# A nanobody against a proline-rich loop of GrpE

A proline, the second of two in a short loop, marks this site on the nucleotide exchange factor GrpE from Halocatena marina. A second loop and a strand complete the surface. Every structure and binding effect described here is computed, and none is measured.

Target sequence: MRDSIARTLTHVTNSDIRSGIEAIARQLDDVFEAMNVTVFSPTPGDTVDPHRHRVIATTESDVPARTVVSVESPGYLMNQQVLQPARVVVSQK

Starting nanobody: DVQLQESGGGLVQAGGSLRLSCAASGSILSMDSVGWWRQAPGKEREFVARIRNGGSTELADSVKGRFTISIDSAENTLALQMNRLKPEDTAVYYCFAAKYKLYWGQGTQVTVSS

Here is the predicted structure of the unmutated complex.
Amino acid sequence: MRDSIARTLTHVTNSDIRSGIEAIARQLDDVFEAMNVTVFSPTPGDTVDPHRHRVIATTESDVPARTVVSVESPGYLMNQQVLQPARVVVSQK
Amino acid sequence: DVQLQESGGGLVQAGGSLRLSCAASGSILSMDSVGWWRQAPGKEREFVARIRNGGSTELADSVKGRFTISIDSAENTLALQMNRLKPEDTAVYYCFAAKYKLYWGQGTQVTVSS
């Protein structure tokens, strides 16, 4: 759900609808905080962390293998345990 | 999309210094990470230095104590101060910025002669 809200916002131009969707996103973040759920995202250029990241694809790149090239979706932690890994594209070199 | 343009490369003798600069079309401070990688002929591009959102800096072990990375927010530029240069530092230096994906500059040549 959280990822779907973010994708929807990239397409919405009506300011009232956009504001309503943004308010829903904030309410979801408040629930996550109350449940000790945090969002994390690796930064492109980071070395992949197999405990927190799921490699969904590789791509040719000038950077070394296992370097994150792009992030498809963020990850989620609950009480310092990975609830959902971040989905990343990495260099195959 | 962010466009990056490096400057300040050149030929320098070993032990010398150079300061590289990177101009960006978008706000550097809005990025998750900005920094420098380098690529010597026939080698893979290797990490040199970065500044992450929040201000923390990272340098490769090979350049610690010799290189300093900084941002000039007023000019929206990223700088790499390179001191005590060695022939092993010879490479094309690429500015990078990261948010969801990597953006690269075109590179600037640094040549360190012995």
């Amino acid at each position: 759900m959280r990822d779907s809200i973010a994708r929807t916002l990239t397409h919405v131009t009506n300011s009232d609808i956009r504001s309503g969707i943004e308010a829903i996103a904030r309410q979801l973040d408040d629930v996550f905080e109350a449940m000790n759920v945090t969002v994390f995202s690796p930064t492109p250029g980071d070395t992949v962390d197999p405990h927190r990241h799921r490699v969904i694809a590789t791509t040719e790149s000038d950077v070394p293998a296992r370097t994150v090239v792009s992030v498809e979706s963020p990850g989620y932690l609950m009480n310092q345990q990975v609830l959902q890994p971040a989905r990343v594209v990495v260099s195959q070199k | 999309d962010v466009q990056l343009q490096e400057s300040g490369g050149g030929l320098v003798q070993a032990g010398g210094s150079l300061r590289l600069s990177c101009a960006a079309s978008g706000s550097i401070l809005s990025m998750d990470s900005v920094g420098w990688w380098r690529q010597a002929p026939g080698k893979e591009r290797e990490f040199v230095a970065r500044i992450r959102n929040g201000g923390s800096t990272e340098l490769a072990d090979s350049v610690k104590g010799r290189f300093t990375i900084s941002i000039d927010s007023a000019e929206n530029t990223l700088a790499l101060q390179m001191n005590r240069l060695k022939p092993e530092d010879t490479a094309v230096y690429y500015c990078f910025a990261a948010k969801y994906k990597l953006y690269w500059g075109q590179g600037t040549q640094v040549t360190v002669s012995s």

Numbering is sequential along each chain, not by an antibody scheme. The nanobody's CDR1 and CDR2 meet the target's Thr43–Asp46 loop, CDR3 lies along target Val69–Val71, and the framework covers target Asp62–Pro64. Each round mutates the baseline, the best nanobody so far.

## 1. Position 32

We begin with alanine in place of Asp32, a CDR1 residue resting against target Thr43. The variant is predicted to bind more weakly and is set aside. No reliable pose emerges, but a methyl group may be too short to reach the threonine.

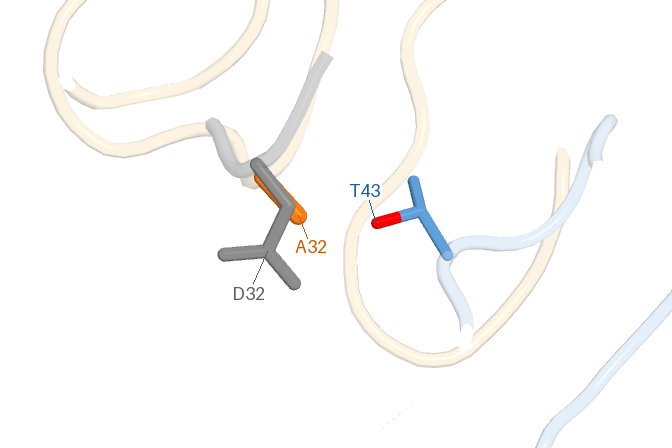
Alanine in place of Asp32 near target Thr43, with the old side chain gray, the new one orange and target residues blue. Only one of the repeated predictions is pictured each time, with dashes for its possible hydrogen bonds; some don't hold up in repeat predictions, and the text doesn't count them.

## 2. Positions 98 and 101

In CDR3, serine goes in place of Ala98, which sits against target Pro44, and valine in place of Lys101, which grazes target Pro44, Val69 and Ser70. Predicted binding is weaker, and the complex cannot be placed with confidence. A hydroxyl may suit the nonpolar proline ring poorly, though the valine could equally be responsible.

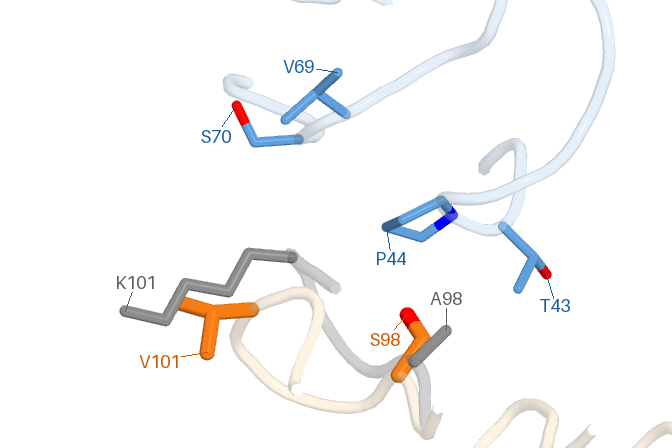
Serine at 98 and valine at 101, overlaid on the earlier pose by target Thr43, Pro44, Val69 and Ser70.

## 3. Positions 32 and 100

Here we have glutamine in place of Asp32, beside target Thr43, and arginine in place of CDR3's Tyr100, whose backbone hydrogen-bonds to that of target Val71. The pair is predicted to bind more tightly and becomes the baseline.

Gln32 keeps the threonine contact and bonds to the backbone of target Pro42. Arg100 retains the main-chain pairing and adds bonds to the backbone of target Val71 and Glu72. Both side chains can donate to exposed carbonyls, so either could explain the gain. Elsewhere, nanobody Glu44 meets target Pro64, while nanobody Arg50 loses its bond to the backbone of target Gly45.

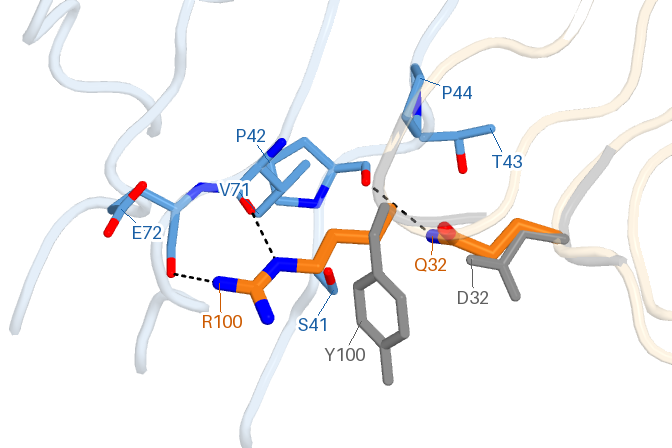
Glutamine at 32 and arginine at 100, with target Pro42, Thr43, Val71 and Glu72.

## 4. Positions 52 and 100

Lysine goes in place of CDR2's Arg52, which forms a salt bridge with target Asp46, and isoleucine in place of Arg100, bonded to target Val71 and Glu72. This variant is predicted to bind far more weakly, and its pose is uncertain. Lysine keeps the charge but may miss arginine's reach and geometry, while isoleucine's side chain cannot hydrogen-bond.

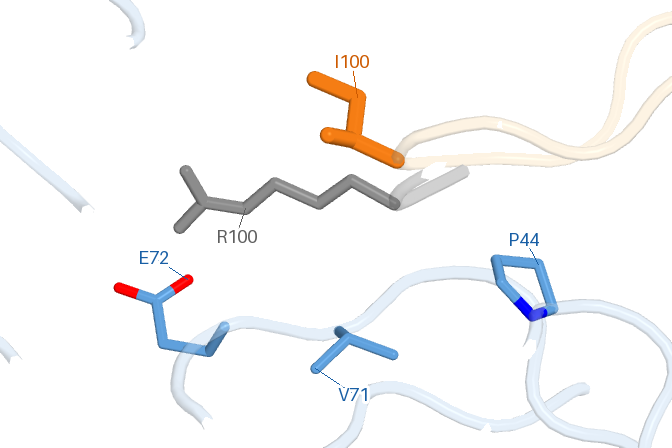
Isoleucine in place of Arg100, near target Pro44, Val71 and Glu72.

## 5. Positions 33 and 52

Next comes tyrosine in place of CDR1's Ser33, which brushes target Thr43, with lysine in place of Arg52, the partner of target Asp46. Much weaker binding is predicted, without a dependable pose. The ring may crowd the loop, but the lysine shared with round 4 is also a suspect.

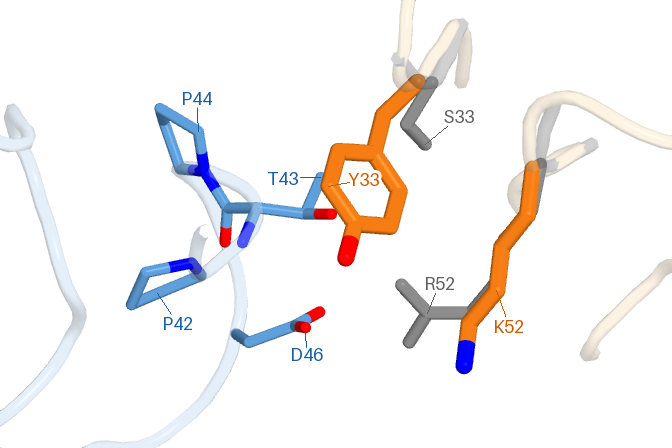
Tyrosine at 33 and lysine at 52, overlaid on the earlier pose by target Thr43, Pro44 and Asp46.

## 6. Position 96

This round puts tyrosine in place of Phe96, a residue at the base of CDR3 with no lasting target contact. The nanobody is predicted to bind more tightly, so Tyr96 joins the baseline. It makes no consistent contact either, which leaves the gain unexplained. An effect on how CDR3 sits is possible.

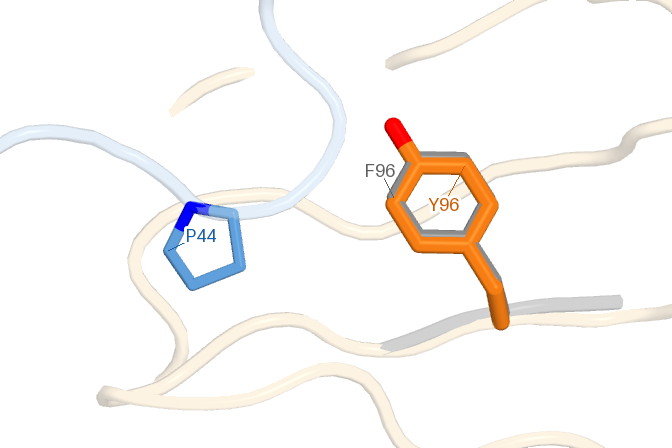
Tyrosine in place of Phe96, with target Pro44.

## 7. Positions 52 and 100

Lysine in place of Arg52, which pairs with target Asp46, now accompanies glutamine in place of Arg100, which bonds to target Val71 and Glu72. The prediction is for far weaker binding, with no trustworthy pose. Three different companions have given the same result, which points toward Lys52, although it is not tested alone.

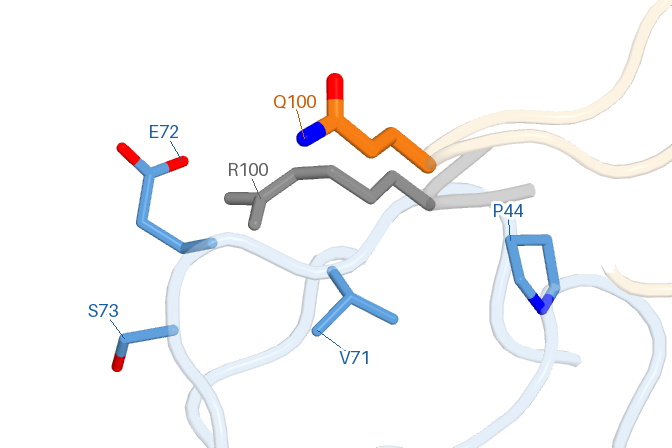
Glutamine in place of Arg100, near target Val71, Glu72 and Ser73.

## 8. Position 54

We try serine in place of Gly54, a CDR2 residue that stays clear of the target. Predicted binding is essentially unchanged, and the baseline stands. Ser54 also remains outside the interface. Nanobody Gln32 picks up a bond to the backbone of target Ser41, without evident benefit.

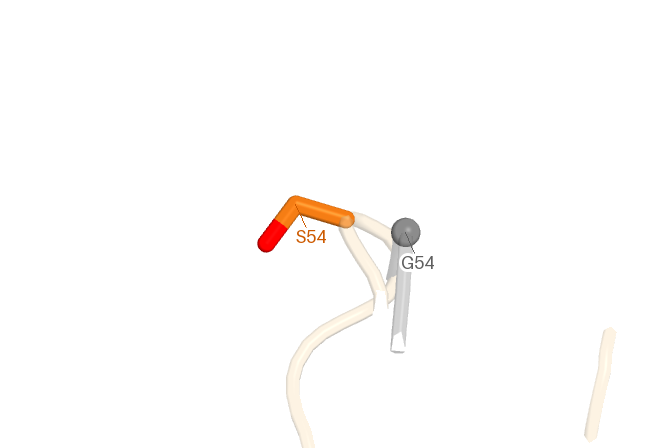
Serine in place of Gly54, with no target residue near enough to draw.

## 9. Positions 52 and 102

Histidine goes in place of Arg52, opposite target Asp46, and valine in place of Leu102. That CDR3 leucine lies against target Pro44 and Gly45 and pairs its backbone with target Val69. The variant is predicted to bind far more weakly and finds no convincing pose. Both replacements are shorter, and histidine is mostly neutral, so the salt bridge and the nonpolar fit may both suffer.

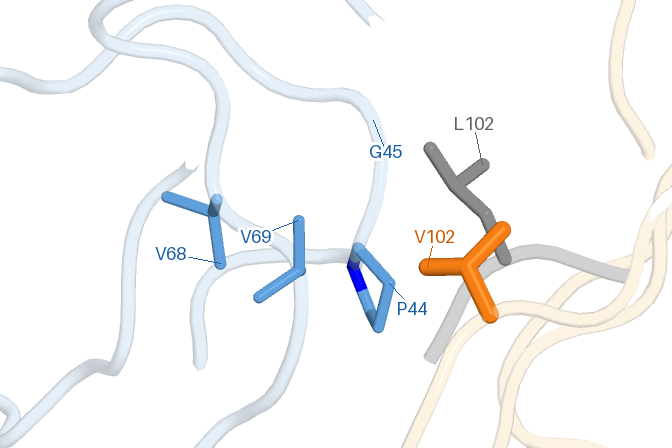
Valine in place of Leu102, by target Pro44, Gly45, Val68 and Val69.

## 10. Positions 50 and 102

The mutations are tyrosine in place of CDR2's Arg50, also salt-bridged to target Asp46, and proline in place of Leu102, which contacts target Pro44, Gly45 and Val69. Binding is predicted to be weaker.

The nanobody adopts a different pose, with Tyr50 against target Pro44 and Ser70, and Pro102 against target Thr59 and Val89. Tyrosine lacks the charge and proline lacks the backbone NH used in strand pairing, so either could dislodge the original arrangement.

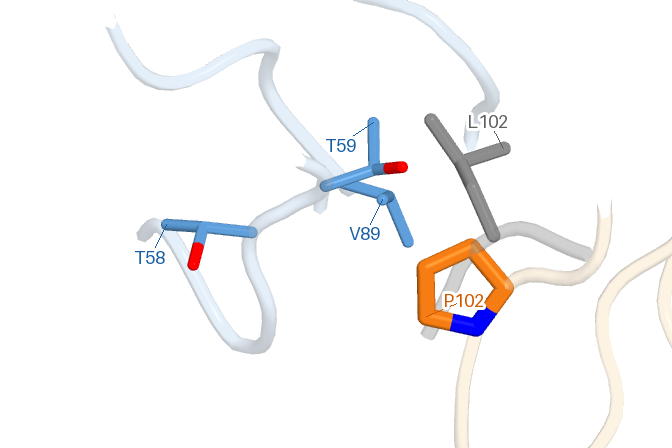
Proline in place of Leu102 near target Thr58, Thr59 and Val89, with the old binder overlaid on the new pose.

## 11. Positions 52 and 101

Phenylalanine in place of Arg52, the partner of target Asp46, comes with arginine in place of Lys101, which in this baseline leans on target Ser70. Together they are predicted to bind much more weakly.

Arg101 preserves the serine contact, whereas Phe52 only skims target Thr43, making the missing salt bridge the likelier cause. Nanobody Leu102 gains contact with target Val69, but nanobody Gln32 loses its bond to target Pro42, and nanobody Arg45 its contact with target Val63.

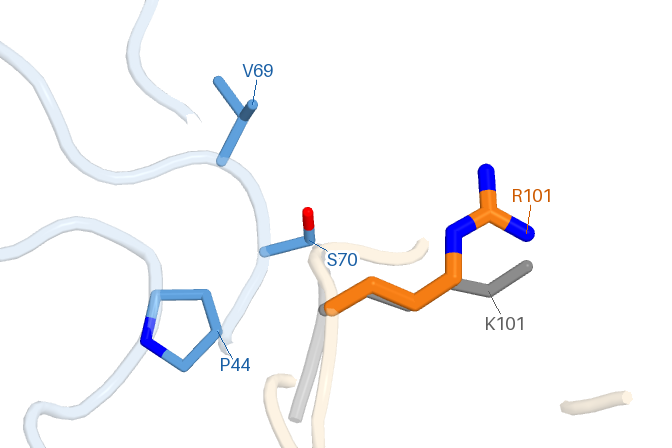
Arginine in place of Lys101, beside target Pro44, Val69 and Ser70.

## 12. Positions 101 and 102

We put serine in place of Lys101, next to target Ser70, and tryptophan in place of Leu102, which meets target Pro44, Gly45 and Val69. Predicted binding falls steeply, and no pose is well defined. The indole may be too bulky for the space between loop and strand, or serine too short to keep lysine's contact.

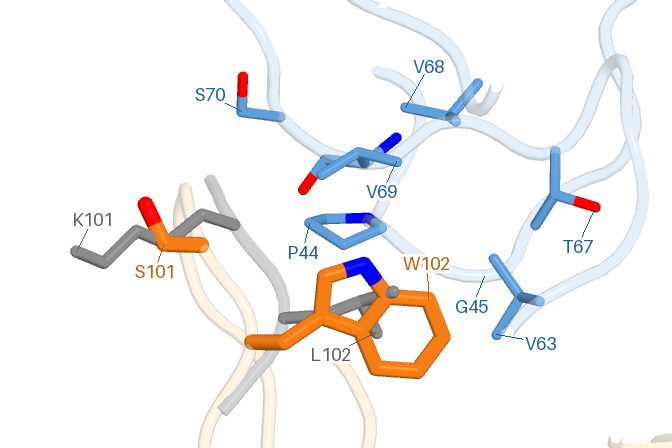
Serine at 101 and tryptophan at 102, with target Pro44, Gly45, Val69 and Ser70.

## 13. Positions 33 and 101

Asparagine goes in place of Ser33, at the edge of target Thr43, and serine in place of Lys101, against target Ser70. This combination is predicted to bind far more weakly, with its placement unresolved. Ser101 is shared with round 12, hinting that length matters there, though asparagine may also crowd the loop.

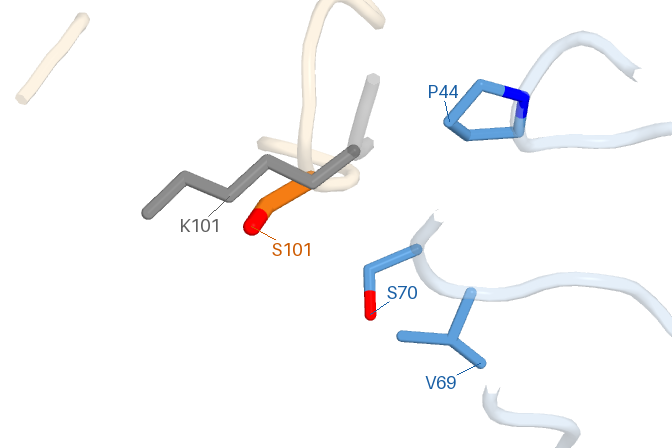
Serine in place of Lys101, near target Pro44, Val69 and Ser70.

## 14. Positions 33 and 100

Now we have alanine in place of Ser33, lightly touching target Thr43, and phenylalanine in place of Arg100, bonded to target Val71 and Glu72. Tighter binding is predicted, and both mutations enter the baseline.

Ala33 still only brushes the threonine. Phe100 keeps the main-chain bond to target Val71 and gives up arginine's extra bonds, which therefore look dispensable. Nanobody Trp37 gains contact with target Gly45, and nanobody Leu102 with target Val69. That suggests snugger seating, though neither mutation can be credited alone.

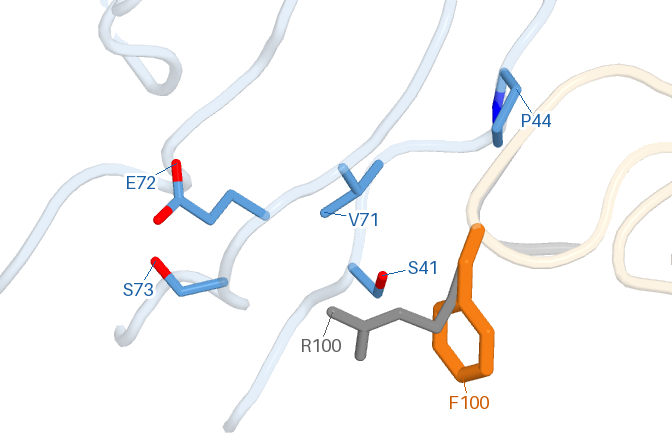
Phenylalanine in place of Arg100, with target Pro44, Val71, Glu72 and Ser73.

## 15. Position 30

The mutation is arginine in place of Ser30, a CDR1 residue with no regular target contact. The variant is predicted to bind about as well as the baseline, which we retain. Arg30 finds no stable partner, so its charge probably contributes little.

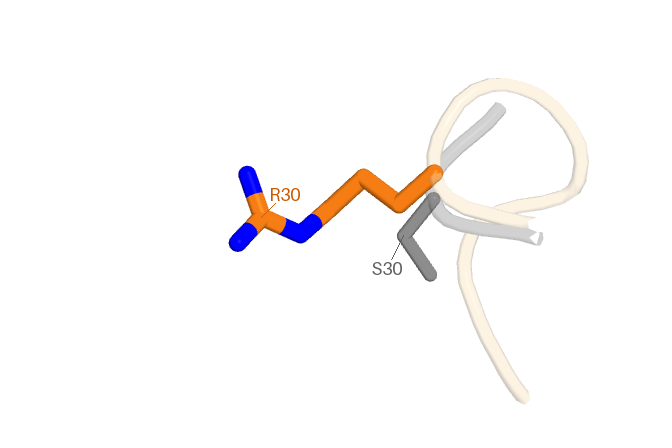
Arginine in place of Ser30, with no target residue within drawing range.

## 16. Positions 32 and 52

Alanine goes in place of Gln32, which engages target Pro42 and Thr43, and aspartate in place of Arg52, facing target Asp46. The model predicts far weaker binding and offers no credible pose. Alanine cannot make glutamine's hydrogen bond, and the new carboxylate would be expected to repel the target's.

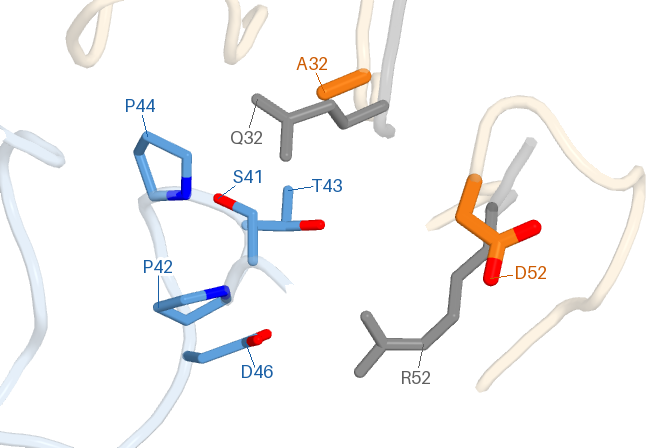
Alanine at 32 and aspartate at 52, by target Pro42, Thr43 and Asp46.

## 17. Position 50

Tyrosine in place of Arg50, which is salt-bridged to target Asp46, is tried by itself. It is predicted to bind much more weakly, and the pose becomes unreliable. Arg52 apparently cannot compensate for the lost charge, though the ring's shape may also matter. Why the double mutant of round 10 suffers less is unclear, but its different pose may contribute.

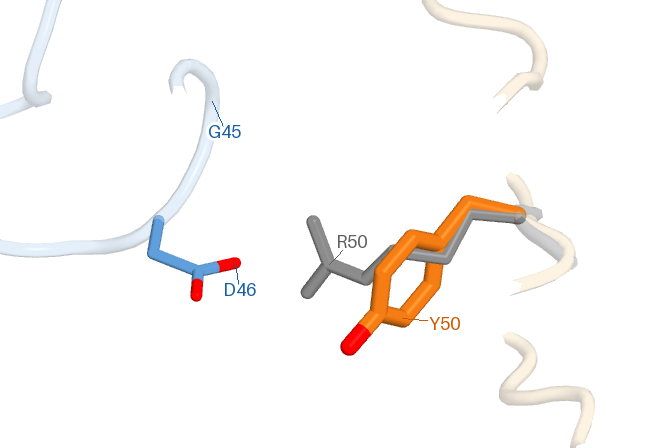
Tyrosine in place of Arg50, overlaid on the earlier pose by target Gly45 and Asp46.

## 18. Position 52

We put proline in place of Arg52, the other partner of target Asp46. Far weaker binding is predicted. Pro52 holds no contact with the target, and nanobody Trp37 loses touch with target Gly45. Proline may distort CDR2, but loss of arginine is common to every mutation at this position.

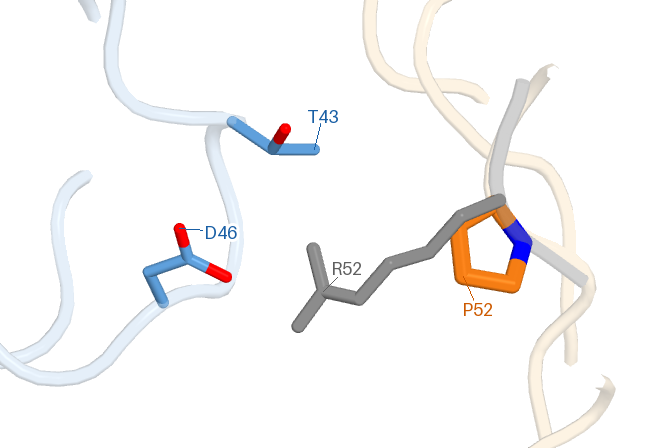
Proline in place of Arg52, near target Thr43 and Asp46.

## What this target wants

The best design comes from round 14 and carries Gln32, Ala33, Tyr96 and Phe100. It is predicted to bind far more tightly than the starting nanobody, with moderate confidence in the modelled interface.

Final nanobody: DVQLQESGGGLVQAGGSLRLSCAASGSILSMQAVGWWRQAPGKEREFVARIRNGGSTELADSVKGRFTISIDSAENTLALQMNRLKPEDTAVYYCYAAKFKLYWGQGTQVTVSS

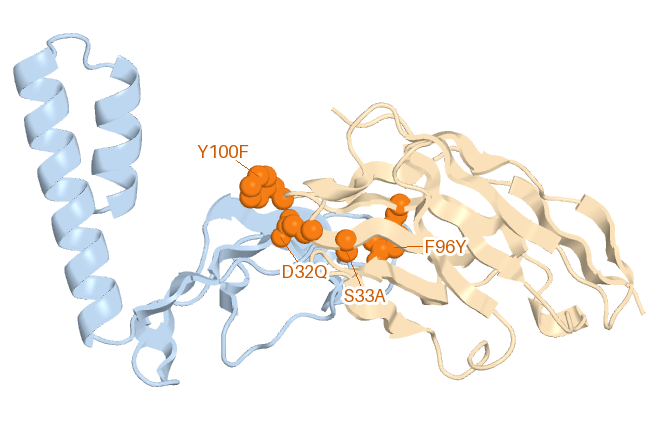
The final complex, with the target pale blue, the nanobody pale orange and side chains that differ from the start as orange spheres.

Above all, the predictions favor arginines at nanobody positions 50 and 52, both paired with target Asp46. Every variant replacing either is predicted to bind more weakly, even with lysine at 52.

Along the target's strand, they favor CDR3 backbone bonds from position 100 to Val71 and from 102 to Val69. Phenylalanine serves at 100, a long side chain at 101 meets target Ser70, and Leu102 and the small Ala98 fit against target Pro44. In CDR1, glutamine at 32 reaches the target loop's backbone, with a small residue beside it at 33. Most of these preferences rest on paired mutations, whereas tyrosine at 96 helps alone, for reasons the contacts do not reveal.

The framework's Trp37, Glu44, Arg45 and Trp104 cover target Asp62–Pro64, with Arg45 salt-bridged to Asp62, but none of them is mutated here. The predictions argue against giving up either CDR2 arginine or trimming position 32 to alanine, and more tentatively against enlarging 33, shortening 101 or replacing Leu102.